The starting design is an antibody Fv modelled against 60S ribosomal protein L23a, a target identified by orthology to the human protein.

Target: MMELMLDCIKVRTSVHFYRPKTLKLARNPRYPRKSVPKRDKLDAYAIVKHPLTTESAMKKIEDTNTLVFIVDVHANKPQIKSAVKKLYNIDVQKVNTLVTPHHNKKAYVRLAPDYDALDVANKIGII

Starting design: VH: EVQLVESGGGLVQPKGSLKLSCAASGFDFSSNIFNWVRQAPGKGLEWVARIYTTKKSIVTYYADSVKDRFTISRDDSQSMLYLQMNNLKTEDTAMYYCVRVLNGYWGQGTSVTVSS VL: DIQMTQSPASLSASVGETVTITCRASGNIHRALAWFQQKQGKSPQLLVYNARVLADGVPSRFSGSGSGTQYSLKINSLQPEDFGSYYCQHSYSSSWTFGGGTKLEIK

Modelled complex:
């Protein structure tokens, strides 16, 4: 008796019309919605242009276990992290980036603690 | 001003020993990677040995032609690089260069002649 | 160890010409390659590192290129002071071997 009376009293408390949940069915499209696979925007060699070997960059190797690269301006931190891992087979702890006034992007690639940045730099030939 | 000055070369008989020195100045010695490179008369360049220091250890590498005969070492307090050469052979006759790898600074070289 | 094959062994060219020197590695060196110039009676000087990056003070007529196992040094508009010997050196992994060298003579 009480439940039937509550069903008769519905009050709309919002101006917005919220979509009710519906049964989820597997998609079975009549034609493929994507006819051509998307090409990769940037590969690892396009992302990482070259190492930076200035005196300040070498200080970063010693002080903060960090390698410095010049990268594509359009590359984001996950892309840079993946590219460095693919190119050099090293674990990256953190990537910080800086866009310079000359429209270059510097990537400060901090290595995982079990890597020594100078040792890695030596083995991969960036110095 | 970066400077590398080699010394200690000379004439030595086969199976003899010689110690080369490289005095470095004008830069932070302890954070750099160094090579010894040699050049036989009228021949090309040959890498001999490499040294650098990590926080954990001193790391060294040697060319196969000199392994177990030559020892590269460094004294960071004096900014000195060394090459101890033992059991010398006539094919070790060359000009020996001290090299700072960063930006490719080379000394003038010291001459070693191994002849009976 | 990775071996470096440098060609040609010698090269003769006139001032104003463009020349190319090549190095082939026996395995992938991942752009870990440097080019050096050595003038008669002098110590070598760095021209290019990481295959493509000019060292400080090197004229822009020099350029490096390549990847994998194939690398080149190009000298545009050859000048009289470019006479000398040229060497490549790989720096990948645990050896730092040089190519055999190229002697560049100006006609």
């Amino acid at each position: 008796m009480m439940e039937l009376m509550l069903d008769c009293i519905k009050v709309r408390t919002s101006v917005h019309f919220y979509r009710p949940k519906t049964l989820k069915l597997a998609r079975n499209p009549r034609y493929p919605r994507k006819s051509v696979p998307k090409r990769d925007k940037l590969d690892a060699y396009a992302i990482v242009k070259h190492p930076l070997t200035t005196e300040s960059a070498m200080k970063k190797i010693e002080d903060t276990n960090t390698l410095v690269f010049i990268v594509d301006v359009h590359a984001n931190k996950p892309q840079i992290k993946s590219a460095v891992k693919k190119l050099y087979n090293i674990d990256v702890q953190k990537v910080n980036t800086l866009v310079t006034p000359h429209h270059n992007k510097k990537a400060y690639v901090r290595l995982a603690p079990d890597y020594d940045a100078l040792d890695v730099a030596n083995k991969i030939g960036i110095i | 001003e970066v400077q590398l000055v080699e010394s200690g070369g000379g004439l030595v008989q086969p199976k003899g020993s010689l110690k080369l020195s490289c005095a470095a100045s004008g830069f932070d010695f302890s954070s750099n990677i160094f090579n010894w490179v040699r050049q036989a008369p009228g021949k090309g360049l040959e890498w001999v040995a490499r040294i650098y220091t990590t926080k954990k250890s001193i790391v060294t590498y040697y060319a196969d032609s000199v392994k177990d005969r030559f020892t590269i070492s460094r004294d960071d307090s004096q900014s000195m690089l060394y090459l101890q050469m033992n059991n010398l052979k006539t094919e070790d006759t060359a000009m020996y260069y001290c090299v700072r790898v960063l930006n490719g600074y080379w000394g003038q070289g010291t001459s070693v002649t191994v002849s009976s | 160890d990775i071996q470096m094959t440098q060609s040609p062994a010698s090269l003769s060219a006139s001032v104003g010409e463009t020349v190319t020197i090549t190095c082939r590695a026996s395995g992938n060196i991942h752009r870990a390659l440097a080019w050096f110039q050595q003038k008669q009676g002098k110590s070598p000087q760095l021209l290019v590192y990481n295959a493509r990056v000019l060292a400080d003070g090197v004229p822009s007529r020099f350029s490096g290129s390549g990847s994998g196992t194939q690398y080149s040094l190009k000298i545009n508009s050859l000048q009289p002071e470019d006479f000398g010997s040229y060497y490549c050196q790989h720096s990948y992994s645990s050896s730092w071997t040089f190519g055999g060298g190229t002697k560049l003579e100006i006609k």

The heavy chain lies against the target's Glu55, Met58 and Glu62 and the helix bearing Leu118 and Asn122. The light chain meets the target's strand at His50 and Pro51 and its tail around Gly125. Numbering is sequential along each chain, with no antibody scheme applied. Nothing here was made or tested, so all structures and outcomes are computed. Each round mutates the reference, the best design so far.

Round 1. Heavy-chain Leu102, in CDR-H3, rests on the target's Thr53 and Met58. What does L102K do?

Prediction: Affinity falls sharply, and the model finds no reliable pose. Burying a charge beside methionine is probably costly.

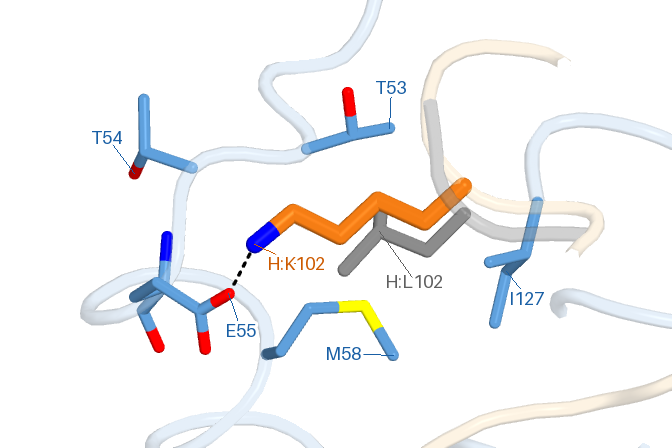
Heavy-chain L102K near target Thr53, Glu55 and Met58, with the old side chain gray, the new one orange and target residues blue. Dashes in these pictures mark polar contacts in a single prediction; the text counts only contacts that most of the models share.

Round 2. Light-chain Ser91, in CDR-L3, hydrogen-bonds to the backbone of target Gly125. How does S91P fare?

Prediction: It ranks far worse, with no trustworthy placement. Proline cannot donate a hydrogen bond and may also distort the loop.

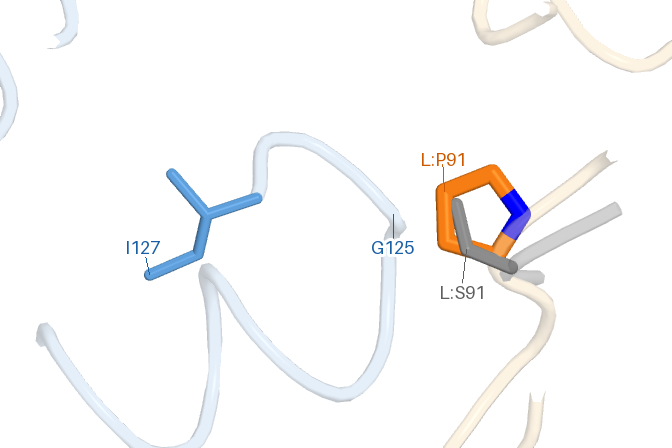
Light-chain S91P with target Gly125 and Ile127.

Round 3. Heavy-chain Lys55, in CDR-H2, only grazes the target's Glu62 and Asp116. What follows from K55D?

Prediction: The mutation is expected to reduce affinity greatly, and the pose becomes uncertain. These acidic neighbours plausibly favor a positive charge.

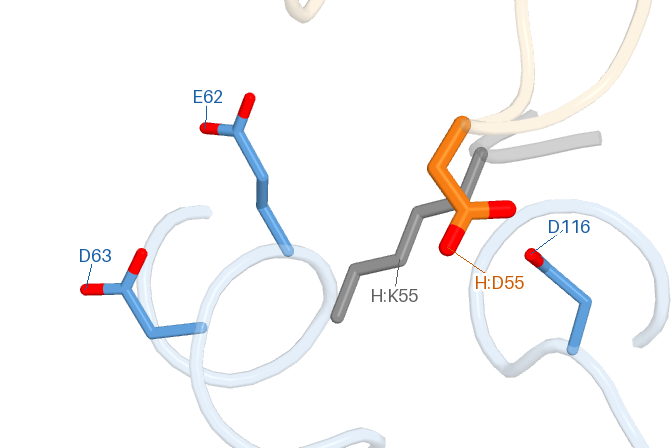
Heavy-chain K55D, laid onto the earlier design's pose, with target Glu62, Asp63 and Asp116.

Round 4. Light-chain Tyr92, in CDR-L3, leans on target Ile124. How does Y92I compare?

Prediction: It ranks worse. Isoleucine hardly reaches Ile124, and new contacts from heavy-chain Arg50 and light-chain Ser94 to target Asn122 do not compensate. A broad ring seems to cover this spot better.

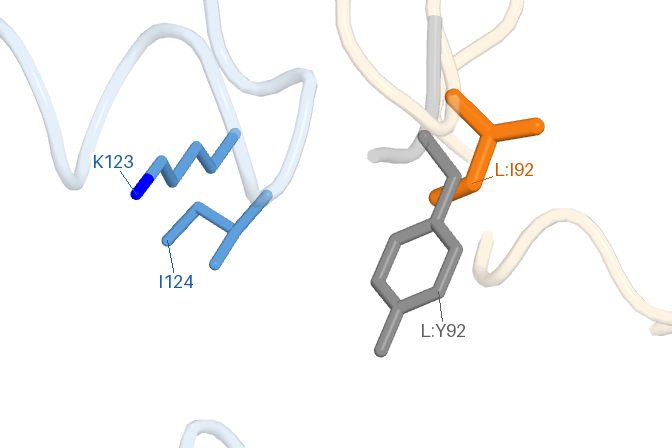
Light-chain Y92I with target Lys123 and Ile124.

Round 5. Heavy-chain Lys55 sits at the fringe of target Glu62 and Asp116. What about K55A?

Prediction: Affinity again drops steeply, without a dependable pose. Alanine adds no negative charge, so losing lysine itself appears to be the problem. Its sparse contacts do not explain the size of the effect, though longer-range attraction might.

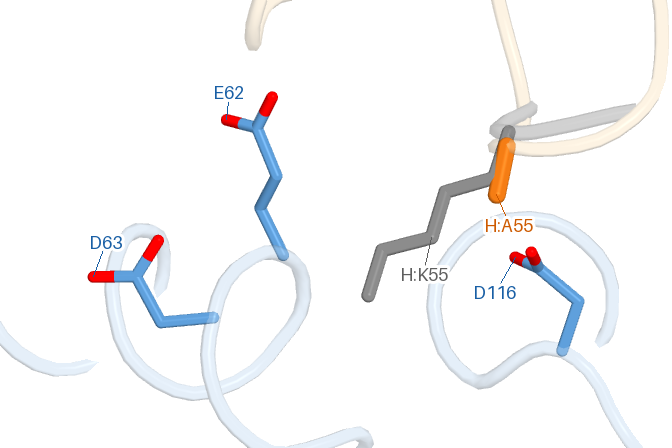
Heavy-chain K55A with target Glu62, Asp63 and Asp116.

Round 6. Light-chain Ala32, in CDR-L1, lies against target Gly125. What is the effect of A32M?

Prediction: It is very harmful to modelled affinity. Methionine touches both Ile124 and Gly125, and light-chain Asn50 gains contacts with target His50 and Pro51. However, light-chain Ser93 loses its backbone bond to target Lys123, and heavy-chain Ile33 leaves target Ile127. The added bulk probably displaces the target's tail.

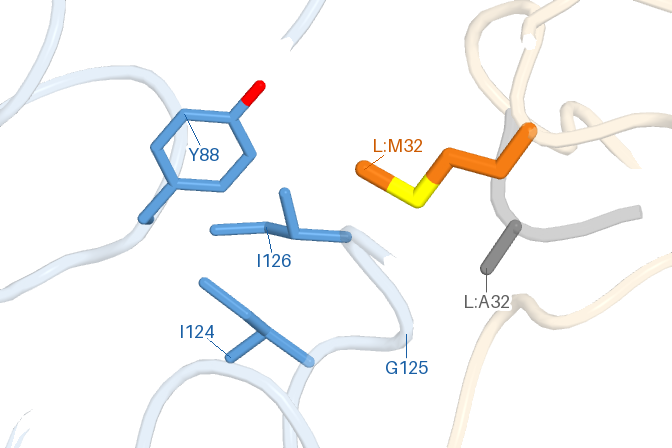
Light-chain A32M with target Tyr88, Ile124, Gly125 and Ile126.

Round 7. Heavy-chain Arg100, in CDR-H3, forms a salt bridge with target Glu55. What happens with R100S?

Prediction: Affinity decreases sharply, and the Fv cannot be placed with confidence. Serine lacks both the charge and the reach for what is likely an anchoring bridge.

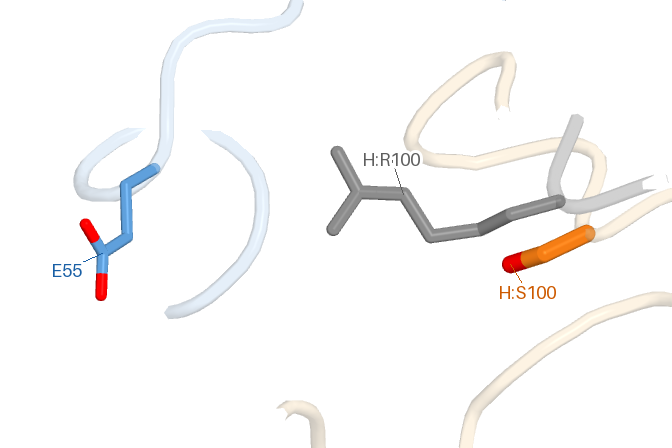
Heavy-chain R100S with target Glu55.

Round 8. Light-chain Tyr49, a framework residue, just brushes target Thr53. Where does Y49R leave the design?

Prediction: Affinity rises, and Y49R joins the reference. Arginine lies against target Thr53 and hydrogen-bonds to it and to the Pro51 backbone. Heavy-chain Asn103 also gains a bond to that threonine. A long, flexible donor seems to reach polar groups that tyrosine left unused.

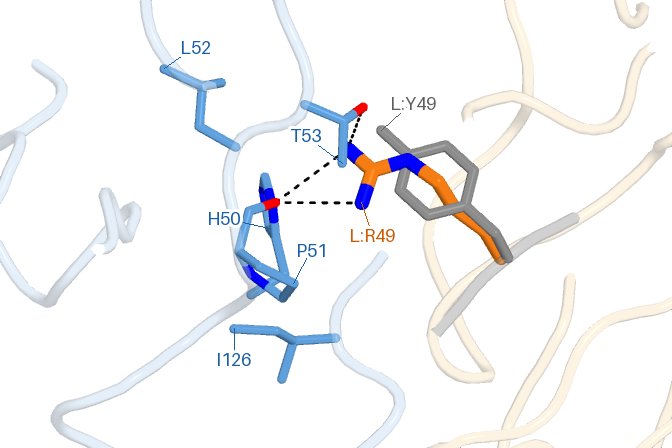
Light-chain Y49R with target His50, Pro51, Leu52 and Thr53.

Round 9. Light-chain Asn50, in CDR-L2, contacts target Pro51. How does N50L rank?

Prediction: Far worse, with no convincing pose. Leucine is similar in size but cannot hydrogen-bond, which may matter beside the backbone of the target's strand.

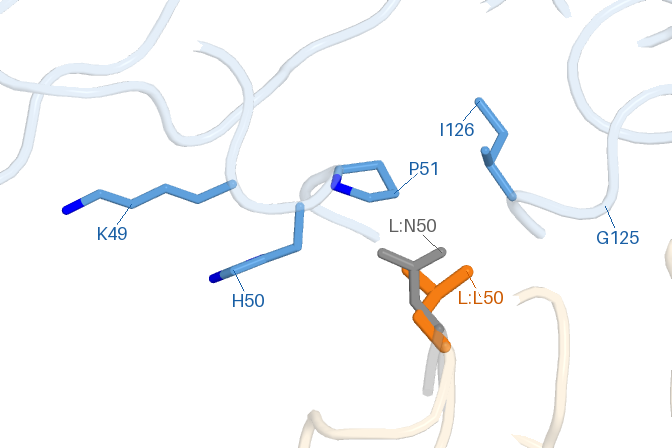
Light-chain N50L with target Lys49, His50, Pro51 and Gly125.

Round 10. Heavy-chain Leu102 contacts target Thr53 and Met58. What does L102F bring?

Prediction: It is expected to enhance affinity and is carried forward. The ring nestles among target Met58, Ile61, Leu118, Ala121 and Ile126. Heavy-chain Asn103 and light-chain Asn50 gain bonds to the target's backbone, while light-chain Arg49 loses its bond to target Thr53 and light-chain Arg31 leaves target Tyr45. Together with the lysine result, this suggests a hydrophobic pocket that leucine only partly fills.

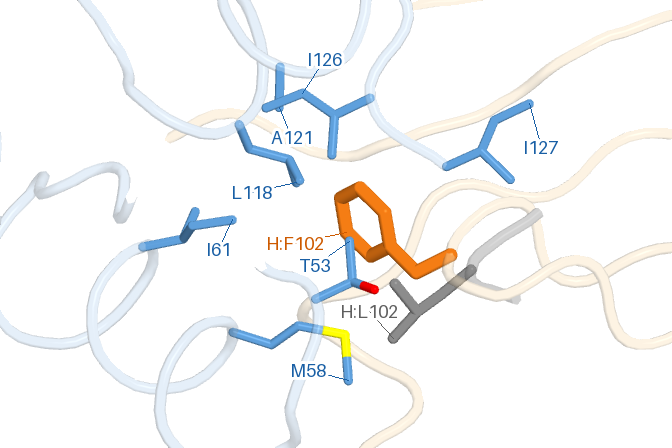
Heavy-chain L102F with target Met58, Ile61, Leu118, Ala121 and Ile126.

Round 11. Heavy-chain Thr53, in CDR-H2, makes only glancing contact with target Leu118. What comes of T53V?

Prediction: The mutation is harmless to computed affinity but brings no gain, so the reference stays. Valine is equally distant, and heavy-chain Thr54 loses a contact with target Asp119. The hydroxyl apparently contributes little.

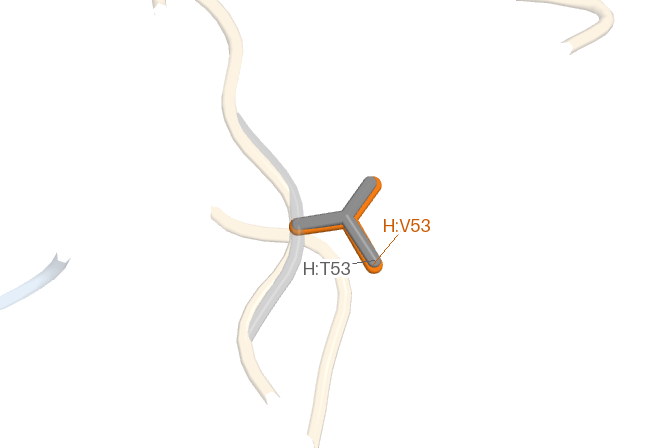
Heavy-chain T53V, with no target residue close enough to be drawn.

Round 12. Light-chain Arg52, in CDR-L2, skims target Lys49. What does R52I do?

Prediction: Affinity is essentially unchanged, and the mutation is not kept. Isoleucine makes no lasting target contact, while light-chain Asn50 trades its bond to the target's backbone at Lys49 for one at Ile127. The position looks peripheral.

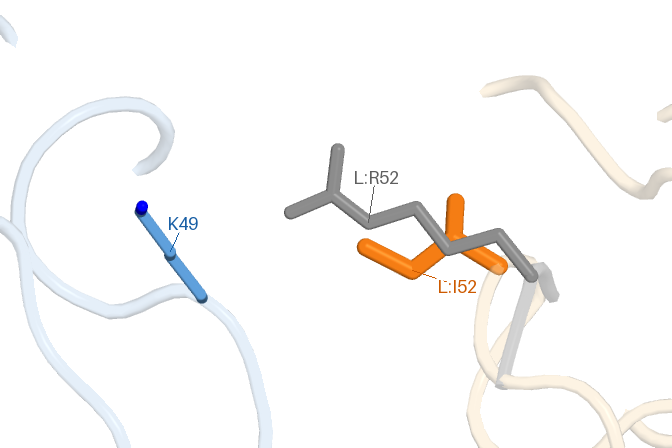
Light-chain R52I with target Lys49.

Round 13. At the same light-chain Arg52, beside target Lys49, how does R52Y fare?

Prediction: It ranks about level, and arginine stays. Tyrosine bonds to the Lys49 backbone and touches target His50, while heavy-chain Phe102 picks up target Thr53. These added contacts do not explain the flat result, though bonds at an exposed rim may merely replace bonds to water.

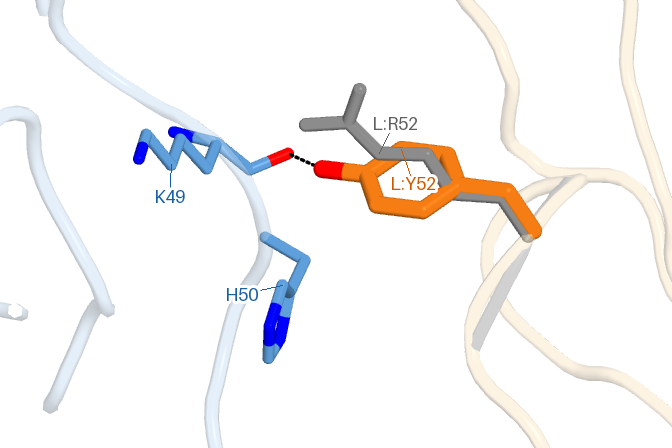
Light-chain R52Y with target Lys49 and His50.

Round 14. Heavy-chain Tyr52, in CDR-H2, lies along target Leu118, Asp119 and Asn122, hydrogen-bonding to the last two. What is the effect of Y52F?

Prediction: Affinity decreases. The ring keeps its neighbours but the hydrogen bonds vanish, which points to the hydroxyl as the missing contribution.

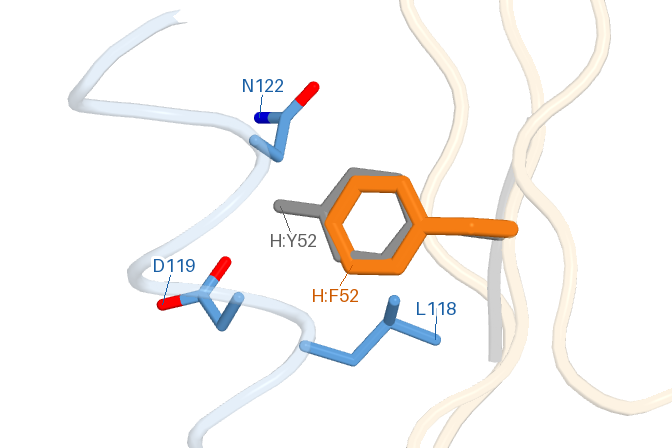
Heavy-chain Y52F with target Leu118, Asp119 and Asn122.

Round 15. Light-chain Tyr92 rests on target Ile124. What happens with Y92W?

Prediction: Affinity increases, and Y92W enters the reference. Tryptophan retains Ile124 and extends to target Tyr88. Elsewhere, heavy-chain Phe102 gains target Thr53 and heavy-chain Thr54 loses target Asp119. The order of isoleucine, tyrosine and tryptophan suggests that this patch rewards aromatic area.

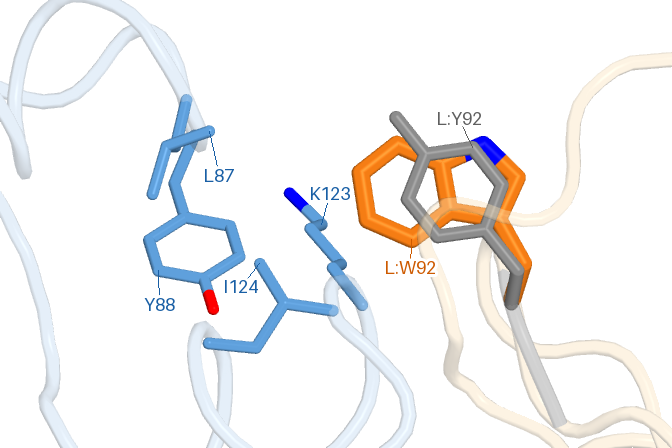
Light-chain Y92W with target Leu87, Tyr88, Lys123 and Ile124.

Round 16. Heavy-chain Thr54, in CDR-H2, sits against target Asp116. How does T54F compare?

Prediction: It ranks much worse and has no settled pose, so it is dropped. A bulky nonpolar ring probably crowds the aspartate and shields it from water.

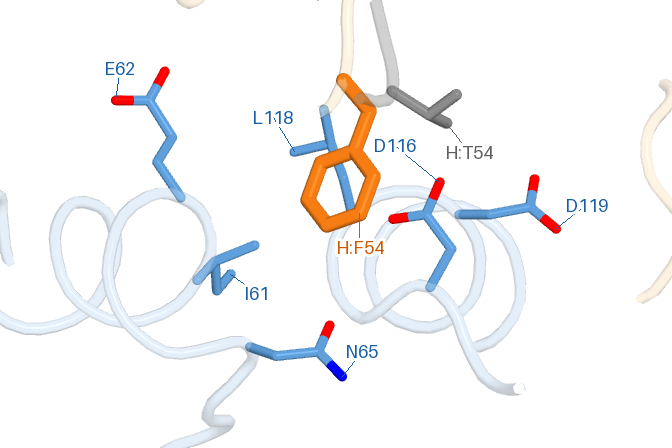
Heavy-chain T54F with target Glu62, Asp116, Leu118 and Asp119.

The best design overall combines heavy-chain L102F with light-chain Y49R/Y92W. It ranks far better than the start, and its interface is predicted with confidence.

Final design: VH: EVQLVESGGGLVQPKGSLKLSCAASGFDFSSNIFNWVRQAPGKGLEWVARIYTTKKSIVTYYADSVKDRFTISRDDSQSMLYLQMNNLKTEDTAMYYCVRVFNGYWGQGTSVTVSS VL: DIQMTQSPASLSASVGETVTITCRASGNIHRALAWFQQKQGKSPQLLVRNARVLADGVPSRFSGSGSGTQYSLKINSLQPEDFGSYYCQHSWSSSWTFGGGTKLEIK

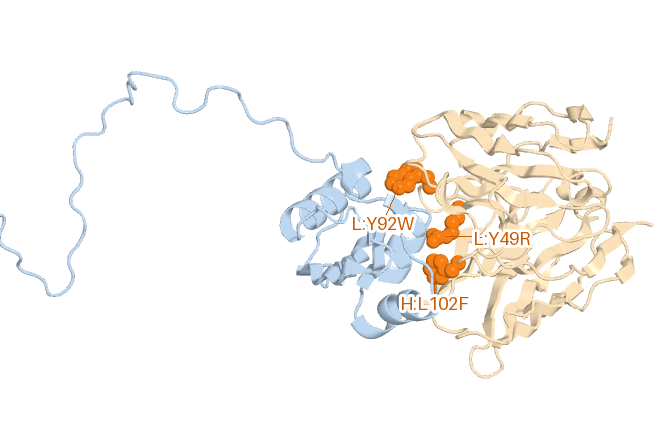
The final complex, with the target pale blue, the binder pale orange and side chains that differ from the start as orange spheres.

For this target, the predictions favor large aromatics at two hydrophobic sites. Heavy-chain Phe102 fills the pocket around target Met58, Ile61 and Leu118, and light-chain Trp92 covers target Tyr88 and Ile124.

They also favor well-placed polar groups. Heavy-chain Arg100 pairs with target Glu55, heavy-chain Lys55 stays near target Glu62 and Asp116, and heavy-chain Tyr52 offers its hydroxyl to target Asp119 and Asn122. Light-chain Arg49, Asn50 and Ser91 hydrogen-bond to the backbone of the target's strand and tail.

Heavy-chain position 53 and light-chain position 52 tolerate the substitutions tried, without predicted gain. The predictions disfavor a charge in the hydrophobic pocket, removal of those polar groups, and extra bulk at light-chain Ala32 or heavy-chain Thr54, where the target appears to leave room only for small side chains.